The target was the NADH:ubiquinone oxidoreductase intermediate-associated protein 30 domain-containing protein from Chloroflexota.

Target sequence: MNYLILNDLSQPEAPAQWRGFSDQVMGGLSQELVTLETIVGVRALRLRGAVRLDHGGGFVQIALPLAHTDQPLDGSSYSGIRLLVWGNGEQYRLHLRTSACYRPQQFYWTPFVAPAAWQQVDLPFSAFQPKGFDQPLNSYQLTRIGIVAYGRPFEADVAVAQVGLYLG

Starting minibinder sequence: MKFIFKSFIKEVNGKIYQFRVMVPEEDPENPLGVTAVDANTDDADLTEAELKEIAKEEGYWKKQ

This is the structural model for those sequences.
Amino acid sequence: MNYLILNDLSQPEAPAQWRGFSDQVMGGLSQELVTLETIVGVRALRLRGAVRLDHGGGFVQIALPLAHTDQPLDGSSYSGIRLLVWGNGEQYRLHLRTSACYRPQQFYWTPFVAPAAWQQVDLPFSAFQPKGFDQPLNSYQLTRIGIVAYGRPFEADVAVAQVGLYLG
Amino acid sequence: MKFIFKSFIKEVNGKIYQFRVMVPEEDPENPLGVTAVDANTDDADLTEAELKEIAKEEGYWKKQ
């Protein structure tokens, strides 16, 4: 299978699988708003917010858990993550967590731009960089995908309609 | 159907959680679901029933 759909926001059950959080859970001041809405004809989960660096903060995030019944997702047959996204033209990050990530500062990440048009974005596993440790990404053991507005003050406005694994 | 995810911070048994309630835009006091993450951004170690009771304390599902 060249593409595996992990979450498709056109499906009625898909929004409930997402988590949302911000640096407020650790004392930050970033504000976030998450809505399910139709944008240019496409049903999507939309993350907006004001990113603030106060108190060691600096993010707002929506996240899709990938581990079910404590079993990580084995993505090793695929090249990377495929997103269908829309946004305000700003740069965002895709965060991945694996079973090696047991502290919140431990993740893998790569940037992407969300233009004001629906766009397929392919993010190969080889593009991800570790943060908080020096272990290489193990795509056998994926546990979470995060779409993150990170690391600078700005107004986030990004939406996702579909997330999957691609084979290129 | 359009949904809004409302959030709030709550301390439960000495731990800080960020709760998120999925509400219909046209009926925002009656959620379709509730989740929470802890300060490590992991899913809260709280049952679905506990999550709902805490959301009720915040004004959701007023009529039981």

All structures and binding effects described here were computed, and none was measured.

The first mutant changed the binder's phenylalanine 3 to proline and phenylalanine 5 to valine, and was predicted to weaken binding greatly. In the starting design, which remained the parent, these residues made backbone hydrogen bonds to the target's Leu36 and Val34. The mutant could not be placed reliably on the target. Proline lacks an amide hydrogen and fits strands poorly, so it may have disrupted this pairing.

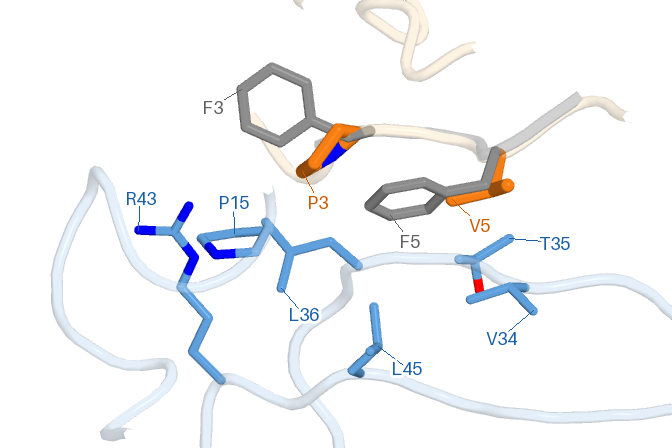
Phenylalanine 3 to proline and phenylalanine 5 to valine, laid onto the parent's pose near Val34 and Leu36, with old side chains gray, new ones orange and target residues blue. Each close-up shows one of several predicted models, with close polar atoms joined by dashes; some don't hold up in repeat predictions, and the text doesn't count them.

Changing tyrosine 17 to phenylalanine, methionine 22 to glutamine and aspartate 42 to asparagine had a strongly negative predicted effect. No dependable complex emerged. Tyr17 and Asp42 had only grazed the target, whereas Met22 had rested against its Pro15 and Ala16, a nonpolar patch that may suit glutamine poorly.

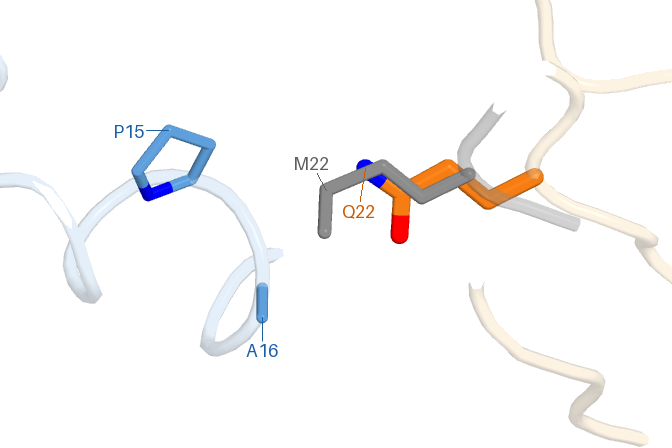
Methionine 22 to glutamine, beside target Pro15 and Ala16.

Phenylalanine 3 to aspartate, paired with asparagine 40 to tryptophan, was predicted to weaken binding severely. Phe3 had covered the target's Leu36 and Asn40 its Pro104, but the mutant's position was uncertain. Either a charge beside leucine or a bulky ring in the loop could have been responsible.

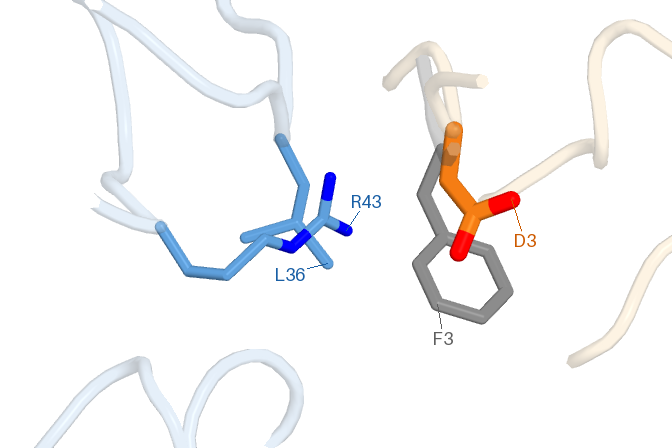
Phenylalanine 3 to aspartate, near target Leu36 and Arg43.

The next mutant combined phenylalanine 5 to leucine, methionine 22 to phenylalanine and threonine 35 to valine, and predicted binding fell sharply. The original residues had touched the target's Pro15, Ala16, Arg19, Val34 and Leu45. Nonpolar replacements can still fit badly, but without a trustworthy structure the cause stayed open.

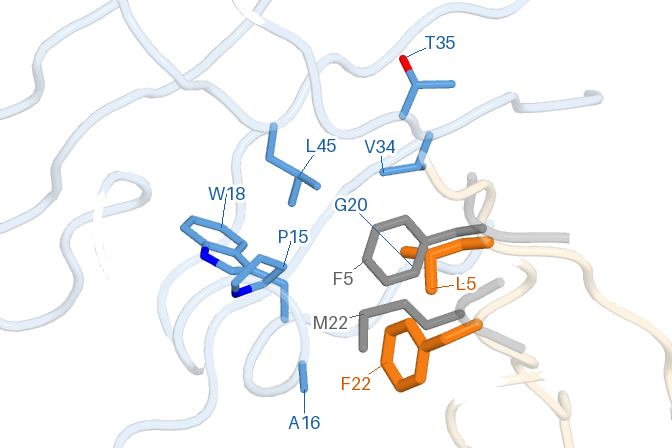
Phenylalanine 5 to leucine and methionine 22 to phenylalanine, near target Pro15, Ala16 and Val34.

On its own, phenylalanine 5 to serine was predicted to strengthen binding greatly. Serine gave up packing against the target's Pro15 and Leu45, but kept the contact and strand pairing with Val34 and added a hydrogen bond to that residue's backbone. A small hydroxyl able to reach the strand edge may explain the gain, which came even though the binder's Lys2 now lay near the like-charged target Arg48. This mutant became the parent.

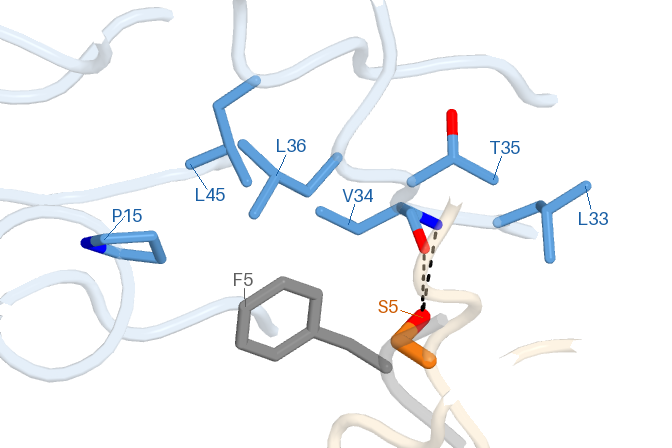
Phenylalanine 5 to serine, among target Pro15, Val34 and Leu45.

Phenylalanine 3 to isoleucine left predicted binding essentially unchanged. Isoleucine preserved both the backbone hydrogen bond and the packing with the target's Leu36, suggesting that a nonpolar strand residue sufficed without an aromatic ring. The parent was kept.

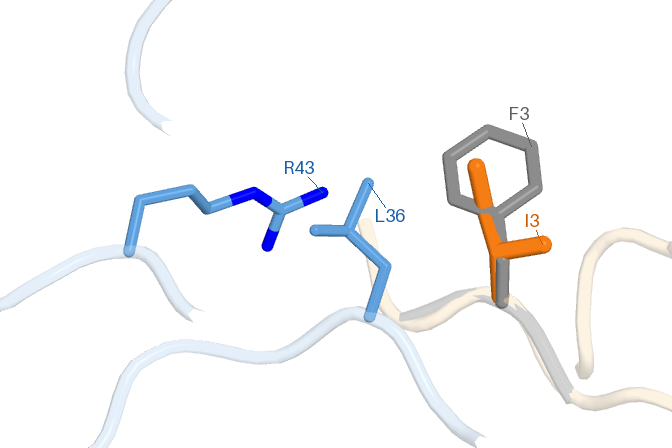
Phenylalanine 3 to isoleucine, near target Leu36 and Arg43.

For isoleucine 16 to tyrosine, the predicted effect was negative. Isoleucine had brushed the target's Val25, while tyrosine found no lasting partner, and the binder's Met1 lost its backbone hydrogen bond to target Arg43. The larger ring may have shifted how the binder sat, and the edit was dropped.

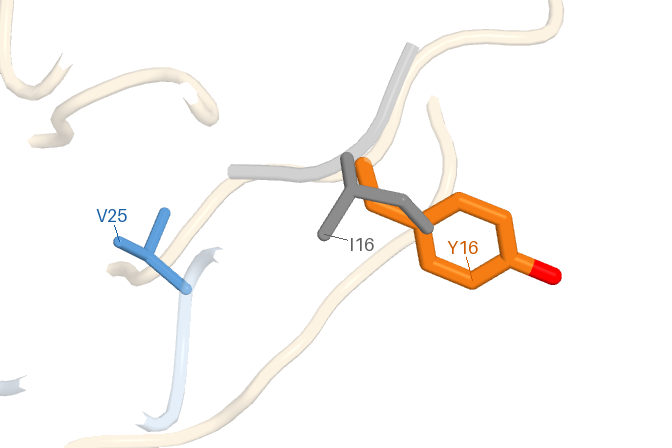
Isoleucine 16 to tyrosine, beside target Val25.

Together, arginine 20 to methionine, aspartate 38 to phenylalanine and alanine 39 to isoleucine were predicted to weaken binding greatly. No reliable arrangement was found. Arg20 had hydrogen-bonded to the backbone of the target's Gly20 and formed a salt bridge with Glu32, neither of which methionine's side chain could reproduce. Added bulk near target Val25 may also have contributed.

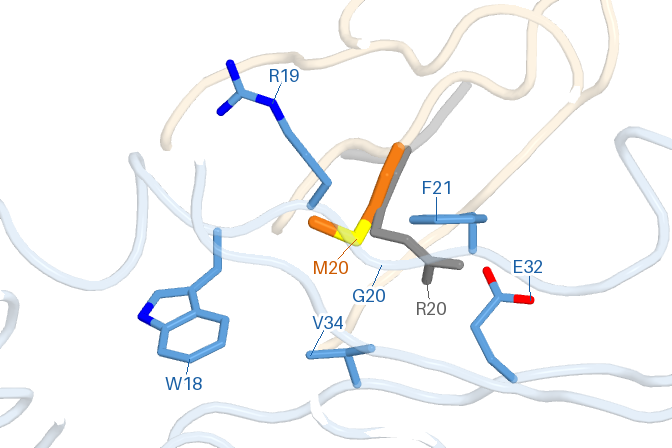
Arginine 20 to methionine, near target Gly20 and Glu32.

Isoleucine 4 to valine with valine 37 to leucine had a large negative predicted effect. Ile4 had lain against the target's Thr35 and Val37 against Phe21, and the mutant no longer docked convincingly. Both edits look mild, but leucine is longer than valine and branches farther from the backbone, which could matter in a close fit.

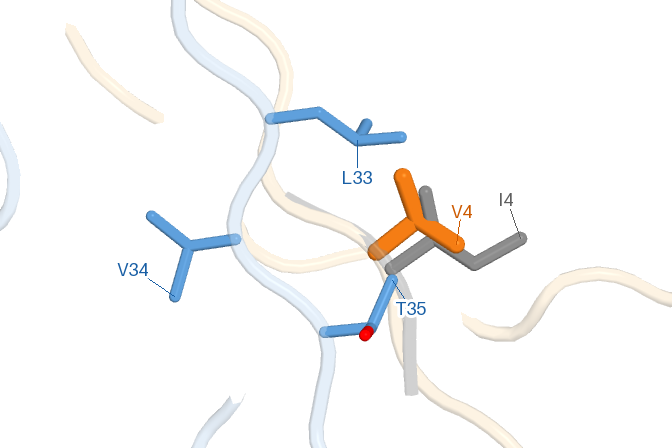
Isoleucine 4 to valine, alongside target Leu33, Val34 and Thr35.

Serine 5 to phenylalanine, combined with threonine 41 to glycine, was predicted to strengthen binding. Phe5 traded serine's extra hydrogen bond for packing against the target's Thr35 and Leu45. Gly41 kept the backbone bond to target Arg144 but lost threonine's side-chain bond and its contact with Phe21. Nearby, the binder's Val37, Ala39 and Asn40 gained contacts with target Arg19, Val25 and Arg97, respectively, while Ile4 left target Thr35.

This new parent differed from the starting design only at position 41, so its predicted advantage over the start belonged to glycine. Glycine's flexibility may have let the loop settle closer to the target.

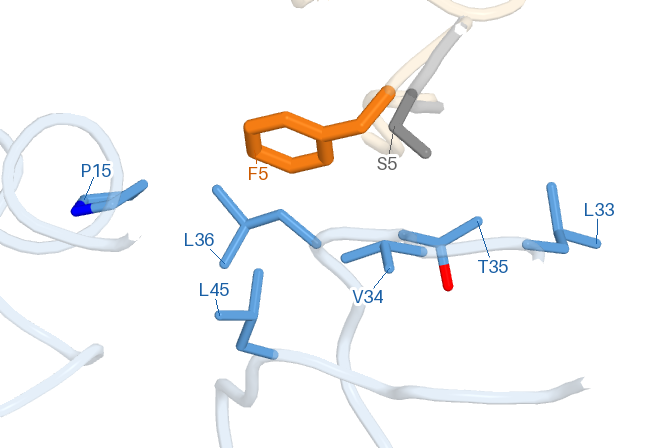
Serine 5 to phenylalanine, among target Val34, Thr35 and Leu45.

With phenylalanine 5 to isoleucine and aspartate 43 to glutamate, predicted binding dropped steeply. The mutant had no well-defined place on the target. Isoleucine may have filled the space by target Val34 and Leu45 poorly, or the longer glutamate may have misaligned the salt bridge that Asp43 had made with target Arg19.

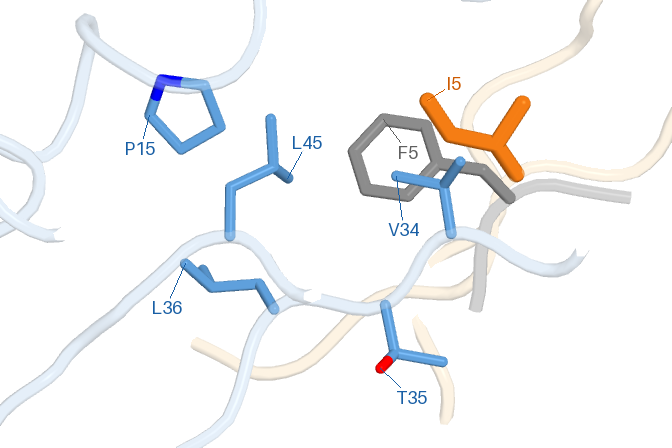
Phenylalanine 5 to isoleucine, near target Val34 and Leu45.

The predicted effect of arginine 20 to asparagine was neutral. Asparagine lost the salt bridge to the target's Glu32 and the contact with Val34, yet still touched Gly20 and hydrogen-bonded to its backbone. Several contacts elsewhere shifted too, but the salt bridge appeared dispensable. The parent stayed as it was.

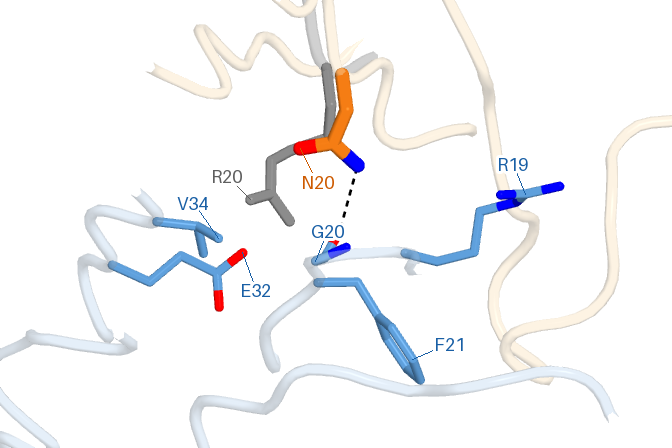
Arginine 20 to asparagine, near target Gly20, Glu32 and Val34.

Glutamine 18 to serine was predicted to weaken binding greatly. Glutamine had reached across the target's Phe21 and Val25 and hydrogen-bonded to Ser22, whereas serine only skimmed the surface and was probably too short. The binder's Lys2 also lost its contacts, including a salt bridge to target Glu37.

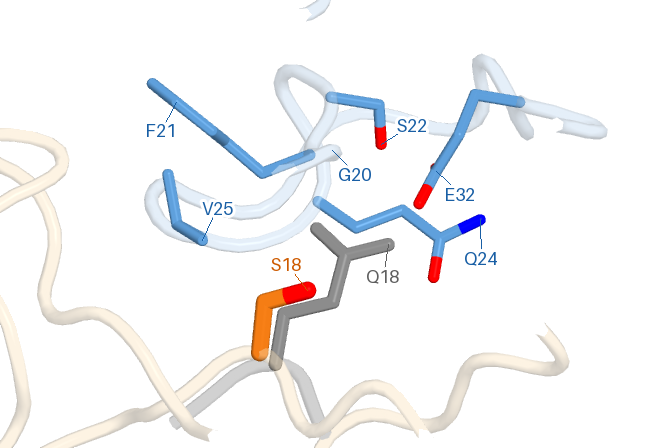
Glutamine 18 to serine, facing target Phe21, Ser22 and Val25.

A mutant carrying lysine 2 to histidine, phenylalanine 5 to isoleucine and arginine 20 to proline had a strongly negative predicted effect. Its complex was too uncertain to interpret. Proline could have distorted the second strand, the mostly uncharged histidine would poorly replace lysine opposite target Glu37, and isoleucine again removed the ring beside target Leu45.

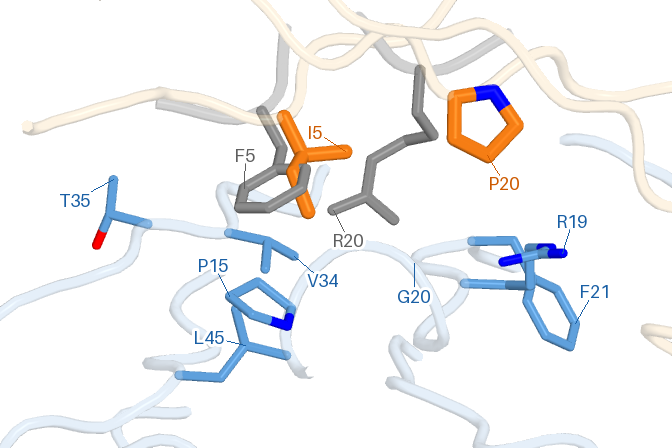
Phenylalanine 5 to isoleucine and arginine 20 to proline, near target Gly20, Val34 and Leu45.

Arginine 20 to asparagine, asparagine 40 to aspartate and glycine 41 to isoleucine were jointly predicted to weaken binding severely. Asp40 still touched the target's Pro104 but lacked the hydrogen bonds to Arg97 and Arg144, and the binder's Lys2 lost its salt bridge. New contacts, including Ile41 against target Phe21 and Pro104, did not compensate. Since Asn20 alone had been neutral, the loop edits were the likelier cause.

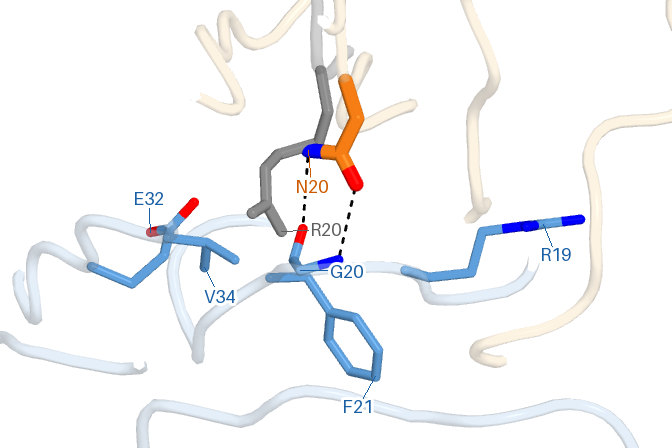
Arginine 20 to asparagine, with target Gly20, Phe21 and Glu32.

Changing lysine 2 to glycine, isoleucine 16 to valine and alanine 39 to leucine made predicted binding much weaker. Val16 and Leu39 both maintained contact with the target's Val25, but Gly2 lost lysine's packing against Thr35 and its salt bridge to Glu37. That loss offered the clearest explanation, although no mutant isolated it.

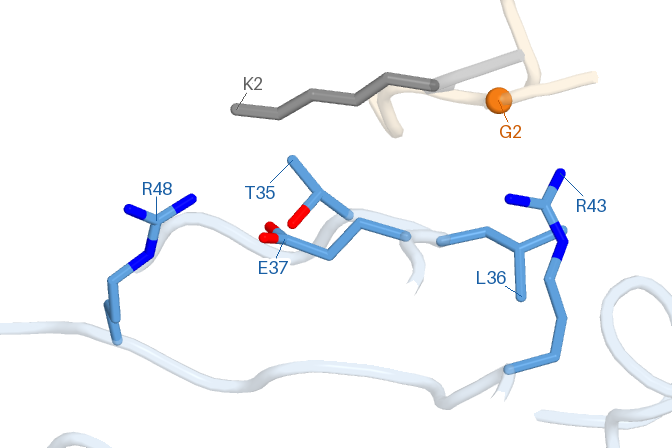
Lysine 2 to glycine, near target Thr35, Glu37 and Arg48.

For valine 37 to leucine with alanine 39 to leucine, the predicted effect was strongly negative. Val37 had sat against the target's Arg19 and Phe21, and Ala39 against Val25, but the mutant could not be positioned with confidence. Each edit had appeared in another unfavorable combination, hinting that there was little spare room here.

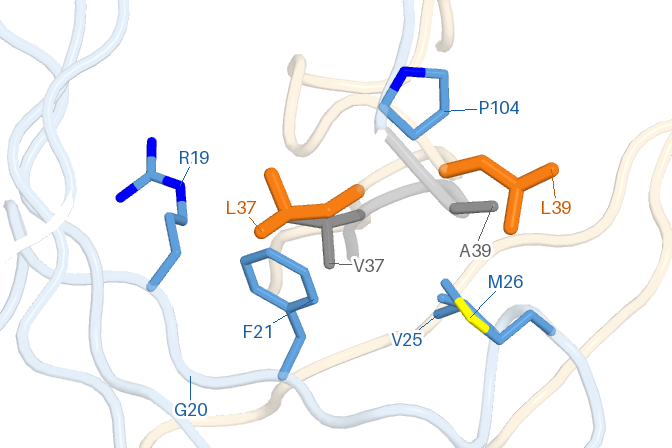
Valine 37 to leucine and alanine 39 to leucine, near target Arg19, Phe21 and Val25.

Phenylalanine 3 to isoleucine, isoleucine 16 to alanine and arginine 20 to asparagine together had a positive predicted effect. Ile3 held on to the target's Leu36, Ala16 drew back from Val25, and Asn20 kept the bond to Gly20 without the Glu32 salt bridge. The binder's Gln18 gained a hydrogen bond to the backbone of target Gly20, Phe5 exchanged target Thr35 for Pro15, and Ile4 picked up Thr35.

The edits at positions 3 and 20 had each been neutral alone, so the smaller alanine may have helped the strands settle, though only the combination could be credited. All three edits passed into the new parent.

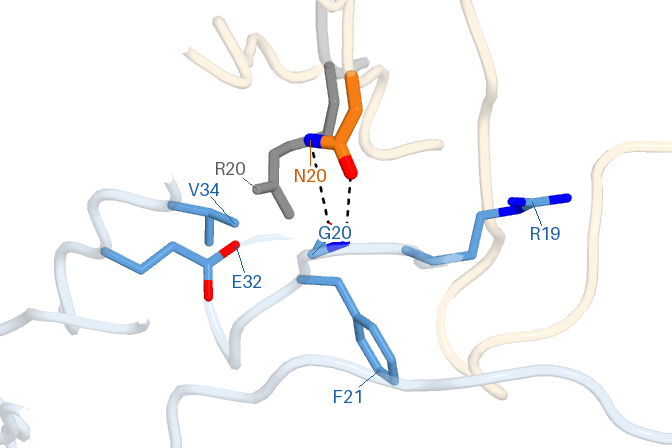
Arginine 20 to asparagine, beside target Arg19, Gly20 and Glu32.

Methionine 1 to arginine, phenylalanine 5 to leucine and glutamine 18 to phenylalanine left predicted binding about the same. Arg1 retained the backbone bond to the target's Arg43, and Leu5 stayed paired with Val34 while losing Pro15 and Leu45. Phe18 replaced glutamine's hydrogen bonds with packing across target Gly20, Phe21, Ser22 and Val25. Broad contact may have stood in for polar bonds, or gains and losses may have canceled. These edits were not carried forward.

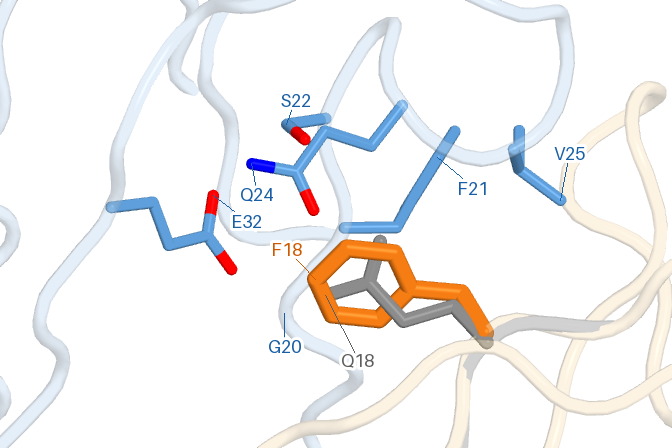
Glutamine 18 to phenylalanine, facing target Gly20, Phe21, Ser22 and Val25.

The best design overall carried phenylalanine 3 to isoleucine, isoleucine 16 to alanine, arginine 20 to asparagine and threonine 41 to glycine. It had a confidently modelled interface and was predicted to bind much more strongly than the start.

Its sequence: MKIIFKSFIKEVNGKAYQFNVMVPEEDPENPLGVTAVDANGDDADLTEAELKEIAKEEGYWKKQ

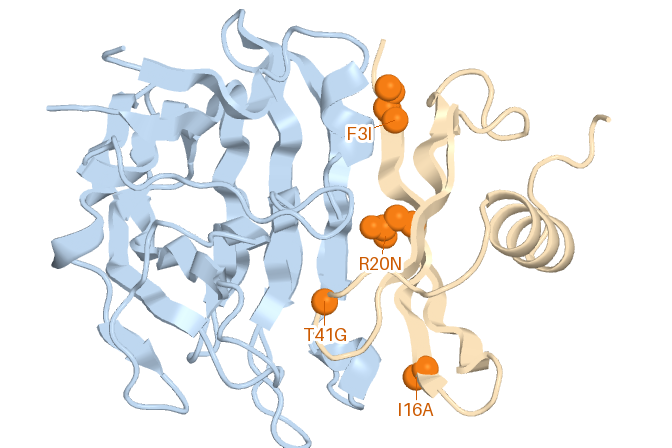
The whole final complex, with the target pale blue, the binder pale orange and side chains that differ from the start as orange spheres.

For this target, the predictions favored a binder whose first strand paired with target Leu36 and Val34 through positions 3 and 5. Position 3 accepted phenylalanine or isoleucine. Position 5 could use phenylalanine for packing or serine for hydrogen bonding, while leucine was tolerated in one combination and valine and isoleucine appeared only in unfavorable ones. Lysine at position 2 complemented target Glu37.

Along the target's Gly20 to Val25 stretch, the favored designs had a side chain with enough reach at binder position 18, glutamine or possibly phenylalanine, and a hydrogen-bond donor at 20, where charge was optional. They kept compact residues nearby, namely Ala16, Val37, Ala39 and Gly41, along with Met22 against target Ala16, Asn40 by Pro104 and Arg144, and Asp42 and Asp43 opposite Arg144 and Arg19. Single edits argued against serine at 18 and tyrosine at 16. Less certainly, because the edits came in groups, the predictions discouraged proline in the strands, a charge at 3, loss of Lys2 and added bulk from positions 37 to 41.